# Designing a minibinder against a YkgJ family protein

A tryptophan marks one end of the binding site on the target, a YkgJ family cysteine cluster protein from a Candidatus Bathyarchaeota archaeon. The site spans several strands and an acidic loop, and the 88-residue binder meets it mainly with two helices and a short terminal strand.

Target sequence: MDEPTYYLGHLNYSKDGVEEEIEFFYPSNVEWKCVHCGACCGDVGDRVRMIRLLDKDLDRIKATGEYDFFDDWDEGSFSTLMKKVDGKCVFLTEEGCRIYDDRALLCRMYPFWLERQEDIFVFGVDKGCPGTEKGEPLDEDFFRTLLKMALESMDY

Starting binder: MTKEEVYAEAAKVLTQDNAELVLELLLKIVESGFTSQELIPIKKRIMKRYPFPQVQVFLKKLLRNPDRPPAENLAEVKESYKNREHFQ

The predicted pose of the binder on its target:
Amino acid sequence: MDEPTYYLGHLNYSKDGVEEEIEFFYPSNVEWKCVHCGACCGDVGDRVRMIRLLDKDLDRIKATGEYDFFDDWDEGSFSTLMKKVDGKCVFLTEEGCRIYDDRALLCRMYPFWLERQEDIFVFGVDKGCPGTEKGEPLDEDFFRTLLKMALESMDY
Amino acid sequence: MTKEEVYAEAAKVLTQDNAELVLELLLKIVESGFTSQELIPIKKRIMKRYPFPQVQVFLKKLLRNPDRPPAENLAEVKESYKNREHFQ
Repeated sequence: MDEPTYYLGHLNYSKDGVEEEIEFFYPSNVEWKCVHCGACCGDVGDRVRMIRLLDKDLDRIKATGEYDFFDDWDEGSFSTLMKKVDGKCVFLTEEGCRIYDDRALLCRMYPFWLERQEDIFVFGVDKGCPGTEKGEPLDEDFFRTLLKMALESMDY
Repeated sequence: MTKEEVYAEAAKVLTQDNAELVLELLLKIVESGFTSQELIPIKKRIMKRYPFPQVQVFLKKLLRNPDRPPAENLAEVKESYKNREHFQ
């Protein structure tokens, strides 16, 4: 399977009146469309799905009246983990995620993942998502929007 | 490392689809004192075979100053690579 070519994109990011041009690498010629399969909400085969939660994710979900949906997490940028039952997120139902409008950052980003090296970000894609190779080709504007959402969520 | 040793090591590493091994090779090449000009054909071979974005970031930071030997950027680039954050 051929790996995609990666292109360099630019995001003008503003926080507290300070503007910064942020560079990011993103995969070219990736097509994606959510097919509502639930793969992002649990373990699939040998892949273990760990949905790490930001403090903002935790606070937002708690504010809807939910509780006892998380476990402590020892290290990293994320403070907690979403609970799973039998390898599936506690919010997954036959009709999909029951907290859809309040999904954690990593759920809103799936199948895309993000890595940061100092001042440069890198997108990757989980080819295990059945929605890959479906839908329209994604461009720099798609990934720029996704990066902005992620940075705002992390209080970058 | 001599150029012949570099090509032999690259042939071995490029069959393995492993970004960490490619980065280890780059470290050996830079520590051997290769110039930015000498790295251009090696970069082309690596980029053609290994499109891993981590390698692209490493090379971009390593070669950011075309008039400066890559070895002068190496310590900073290695430290930033070690301190990568993952949001997956």

All structures and effects on binding described here are computed, not measured. Each mutant is made from, and compared with, the best design so far, called the parent.

## 1. Phe87 to Ala

What happens when Phe87, on the binder's strand, becomes Ala? Predicted binding is greatly reduced. Phe87 rests against the target's Phe78, Leu114 and Met154, and its backbone pairs with Leu114. The mutant has no reliable pose, probably because a methyl group cannot fill this hydrophobic patch.

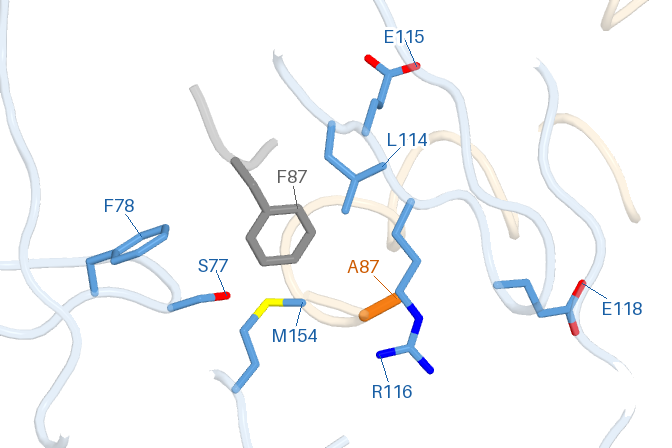
Phe87 to Ala on the parent's pose, with the old side chain gray, the new orange, and target residues including Phe78, Leu114 and Met154 blue. In every panel, a dashed line is a polar contact in that particular model; the description keeps to bonds found in a majority of the models.

## 2. Pro53 to Lys

How does Pro53 to Lys, in helix 4, fare? It reduces predicted binding. Proline lies against the target's Tyr6 and Val122, a largely nonpolar surface that may not suit a long, charged side chain. Where the lysine would sit is uncertain.

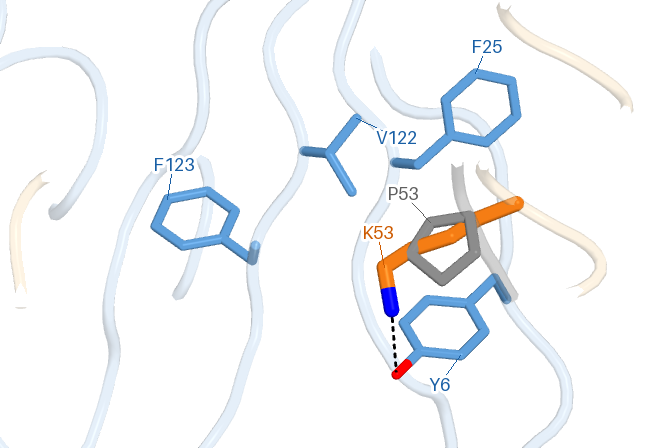
Pro53 to Lys beside target Tyr6, Phe25, Val122 and Phe123.

## 3. Glu85 to Arg

What follows from changing the strand's Glu85 to Arg? Predicted binding is sharply reduced. Glu85 hydrogen-bonds to target Ser77 and holds target Arg116 through backbone pairing and a salt bridge. The mutant cannot be placed confidently, and repulsion between the arginines may contribute.

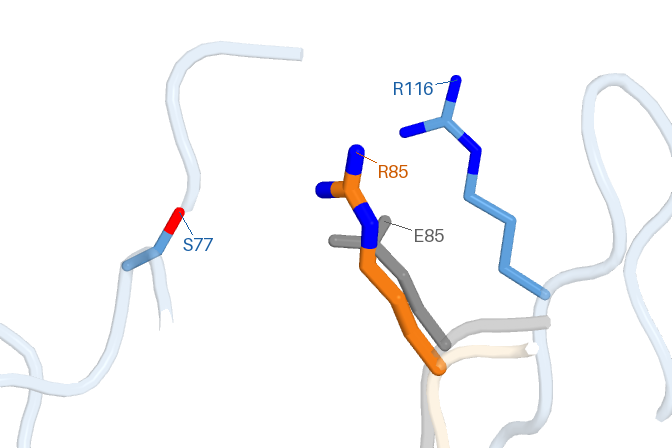
Glu85 to Arg beside target Ser77 and Arg116.

## 4. Positions 60, 80 and 85

What do Lys60 to Arg, Ser80 to Asp and Glu85 to Asp do together? They greatly reduce predicted binding, leaving no dependable pose. In the parent, Lys60 forms a salt bridge with target Glu23, while Ser80 hydrogen-bonds to target Gln117 and touches Glu118. Asp80 might repel Glu118, and the shorter Asp85 might miss target Arg116, but no change is isolated.

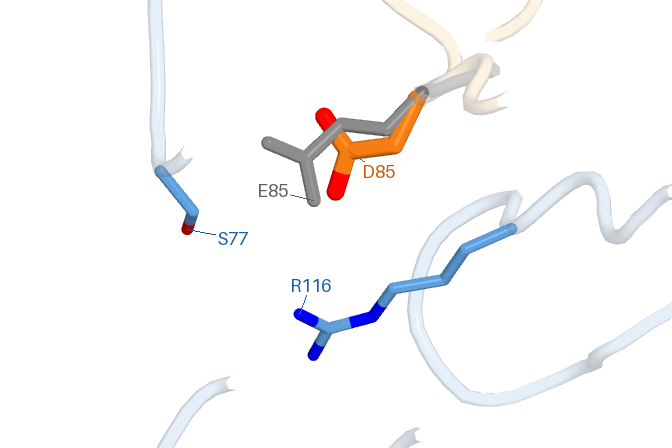
Glu85 to Asp beside target Ser77 and Arg116.

## 5. Gln56 to Phe

What is the effect of Gln56 to Phe, in helix 4? Predicted binding is improved, and this mutant becomes the parent. Glutamine touches only the target's Phe25, whereas phenylalanine also reaches Leu8, Glu23 and Ile120, probably burying more nonpolar surface. Nearby, binder Met47 gains contact with Phe25 as Val57 loses it, and the salt bridge to target Asp119 passes from Lys61 to Lys60.

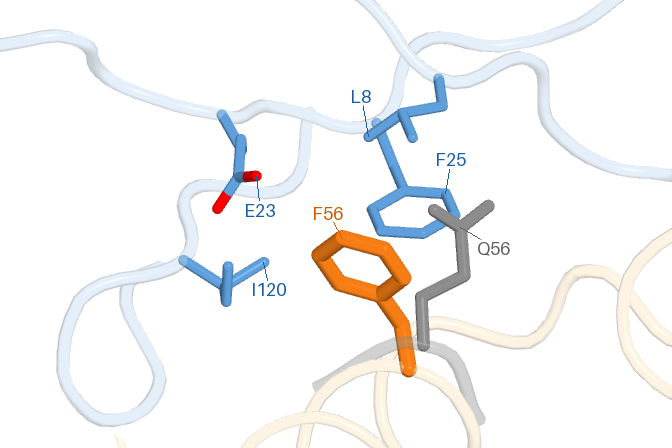
Gln56 to Phe on the mutant's pose, with target Leu8, Glu23, Phe25 and Ile120.

## 6. Positions 56, 87 and 88

How do Phe56 to Val, Phe87 to Trp and Gln88 to Leu combine? Predicted binding is much reduced. Trp87 and Leu88 both reach a broad hydrophobic surface that includes target Ala150 and Met154. However, position 56 loses target Leu8 and Glu23, position 88 leaves target Arg52 and Trp113, and binder His86 loses its hydrogen bond to target Glu115. These losses may outweigh the added packing.

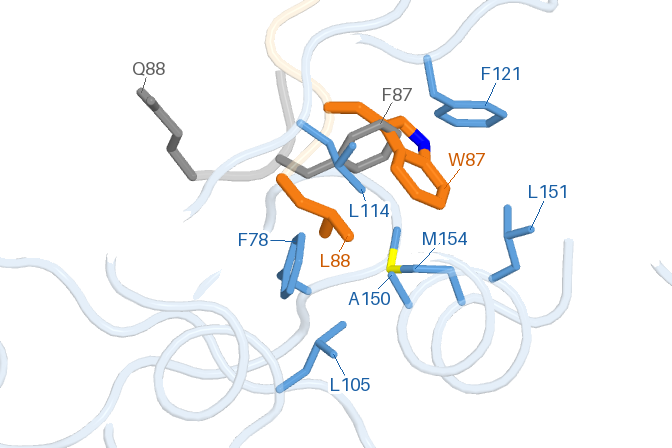
Phe87 to Trp and Gln88 to Leu near target Phe78, Leu114, Ala150 and Met154.

## 7. Lys82 to Glu

Does Lys82 to Glu, in helix 5, make a difference? Predicted binding is greatly reduced, and the pose becomes uncertain. Lys82 has no lasting contact with the target, so contacts do not explain this. Added negative charge near an acidic surface is one possibility.

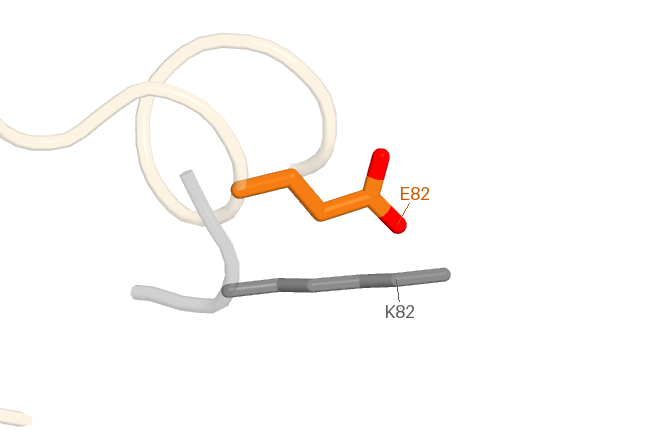
Lys82 to Glu, with no target residue close enough to draw.

## 8. Positions 51, 85 and 88

What comes of Pro51 to Ala, Glu85 to Lys and Gln88 to His? Together they reduce predicted binding. Loop position 51 shifts from target Pro4 to Phe25, which binder Met47 no longer touches. Lys85 keeps the backbone pairing with target Arg116 but stops packing against it, perhaps through repulsion. His88 preserves the contacts with target Arg52 and Trp113.

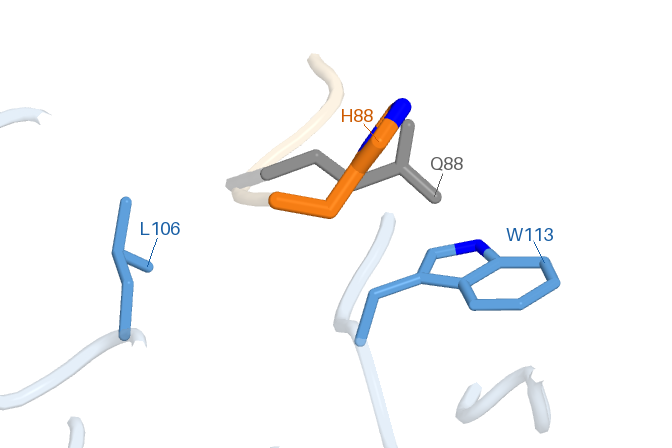
Gln88 to His beside target Leu106 and Trp113.

## 9. Positions 61, 76 and 84

Where do Lys61 to Tyr, Glu76 to Lys and Arg84 to Glu lead? Predicted binding is strongly reduced, with no clear docking arrangement. In the parent, Lys61 and Arg84 form salt bridges with target Glu118 and Glu115 respectively, while Glu76 only grazes Glu118. Losing those bridges is a plausible cause, though the changes cannot be separated.

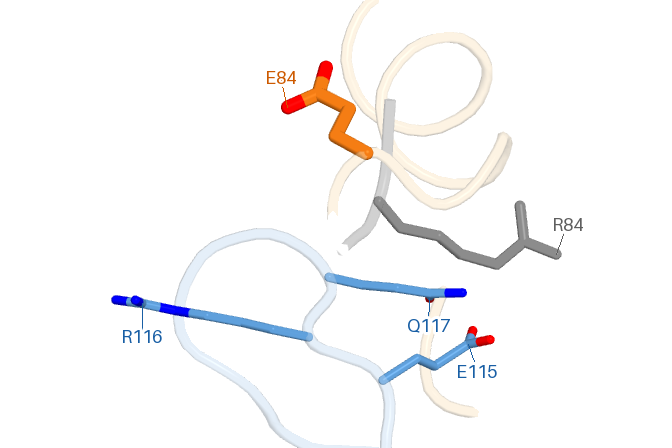
Arg84 to Glu beside target Glu115, Arg116 and Gln117.

## 10. Phe52 to Asn

What does Phe52 to Asn do in the loop before helix 4? It greatly reduces predicted binding, and no trustworthy pose emerges. Phe52 only brushes the target's Phe25, so direct contacts offer little explanation. The effect may depend on the loop's surroundings within the binder.

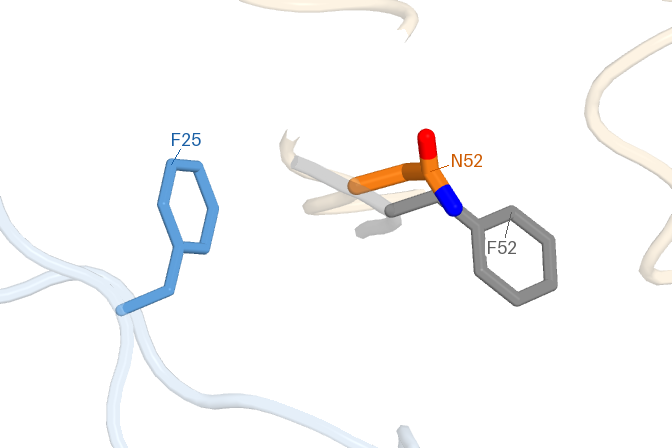
Phe52 to Asn beside target Phe25.

## 11. Positions 57, 61 and 80

How does the binder respond to Val57 to Ala, Lys61 to Ser and Ser80 to Ala? Its predicted binding is heavily reduced and its placement unresolved. Val57 lies against target Ile120, Lys61 pairs with target Glu118, and Ser80 hydrogen-bonds to target Gln117 and Glu118. Trimming these side chains probably removes both packing and polar support around the acidic loop.

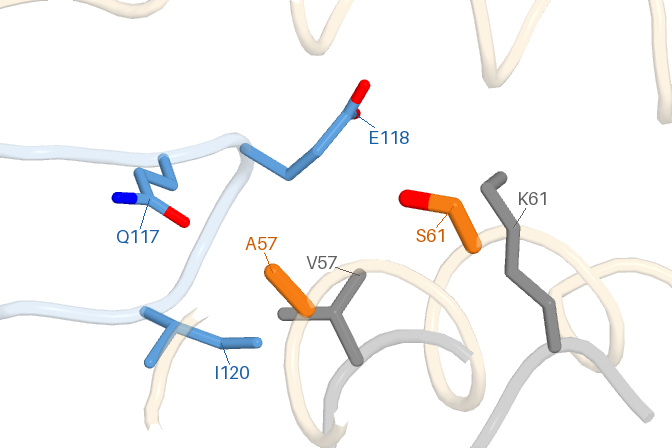
Val57 to Ala and Lys61 to Ser near target Gln117, Glu118 and Ile120.

## 12. Positions 56, 86 and 87

What results from Phe56 to Arg, His86 to Ile and Phe87 to Trp? Predicted binding is reduced. Arg56 keeps target Phe25 and hydrogen-bonds to the Tyr6 backbone, but loses Leu8, Glu23 and Ile120. Ile86 trades the hydrogen bond to target Glu115 for a backbone one to Arg52. Trp87 spreads further over the hydrophobic patch, but its own effect is unknown.

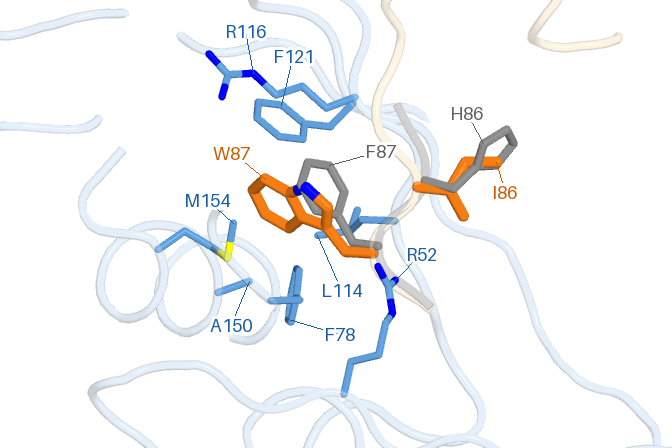
Phe87 to Trp and His86 to Ile near target Arg52, Phe78, Leu114 and Met154.

## 13. Glu24 to Ala

Does Glu24 to Ala, in helix 2, matter? Predicted binding is essentially unchanged, and the parent is kept. Neither side chain makes steady contact with the target, which fits a neutral result.

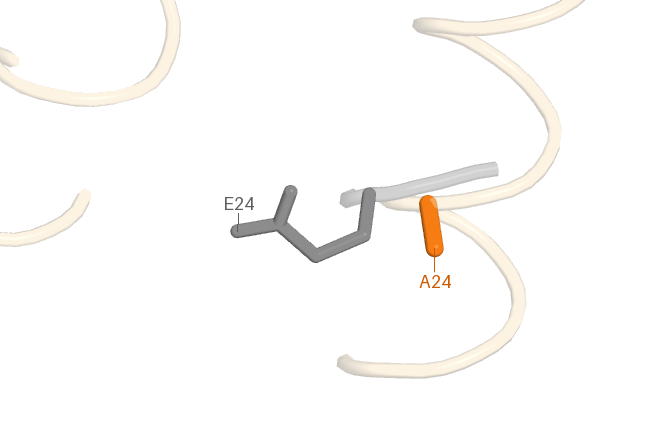
Glu24 to Ala, with no target residue within drawing range.

## 14. Phe87 to Asp

What if Phe87 changes to Asp? Predicted binding is greatly reduced, and the complex has no convincing pose. The parent's ring touches target Leu114, Glu115, Arg116 and Met154. Like alanine, aspartate is probably too small, and it also brings a charge that is costly to bury.

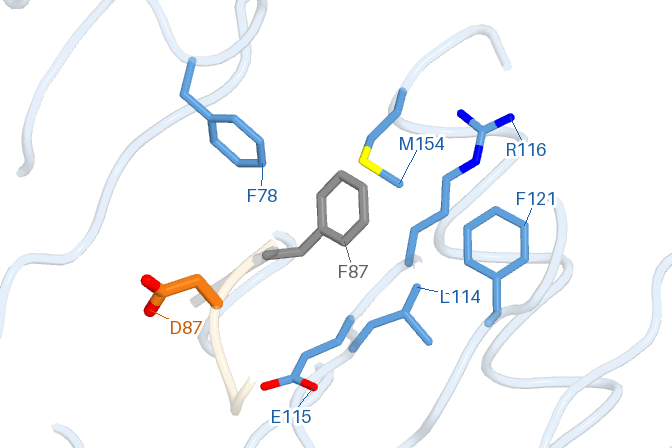
Phe87 to Asp on the parent's pose, near target Phe78, Leu114 and Met154.

## 15. Positions 27, 52 and 72

How do Leu27 to Asp, Phe52 to Asn and Glu72 to Gln fare together? They improve predicted binding and are carried forward. Positions 27 and 72, in helices 2 and 5, have no steady target contact before or after, and Asn52 only skims target Phe25. Elsewhere, binder Leu14, Asp17 and Arg49 gain hydrogen bonds to target Thr5, Tyr6 and Asp2 respectively, while Phe56 loses target Leu8.

The binder may settle differently against the target's N-terminus. Since Phe52 to Asn alone is strongly unfavorable, one or both companion changes appear to alter or outweigh its effect.

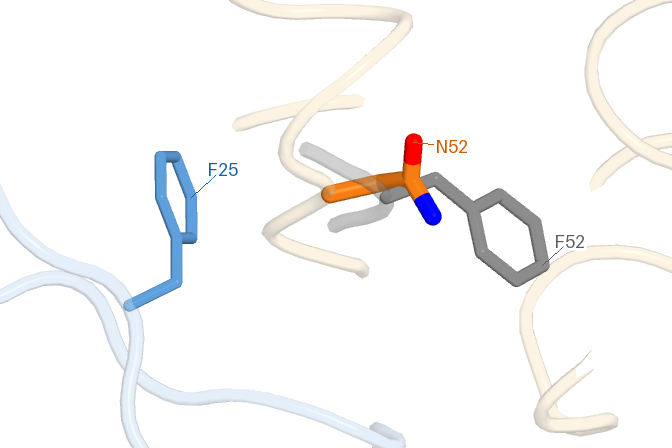
Phe52 to Asn in the combined mutant, beside target Phe25.

## What this target wants from a binder

Mutant 15 is the best design, with predicted binding greatly improved over the start. It carries Leu27 to Asp, Phe52 to Asn, Gln56 to Phe and Glu72 to Gln.

Final binder: MTKEEVYAEAAKVLTQDNAELVLELLDKIVESGFTSQELIPIKKRIMKRYPNPQVFVFLKKLLRNPDRPPAQNLAEVKESYKNREHFQ

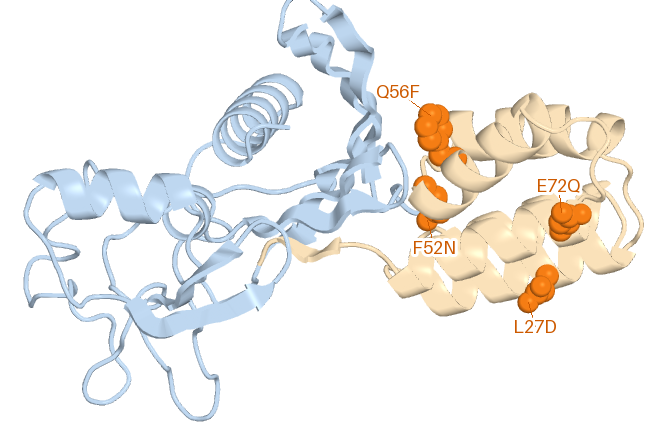
The final complex, with the target pale blue, the binder pale orange and side chains that differ from the start as orange spheres.

The predictions favor phenylalanine at binder position 87, against target Leu114 and Met154, and at position 56, against target Phe25 and Ile120. Single changes also support proline at 53, beside target Tyr6 and Val122, and glutamate at 85, where the binder's strand pairs with target Arg116.

Combined changes suggest, less firmly, keeping positive Lys61 and Arg84 opposite target Glu118 and Glu115, nonpolar Val57 against target Ile120, and small, polar Ser80 beside target Gln117. Asp27, Asn52 and Gln72 are supported only as a set.

The predictions disfavor a small or acidic residue at 87, lysine at 53, a positive charge at 85, glutamate at 82, and asparagine at 52 on its own.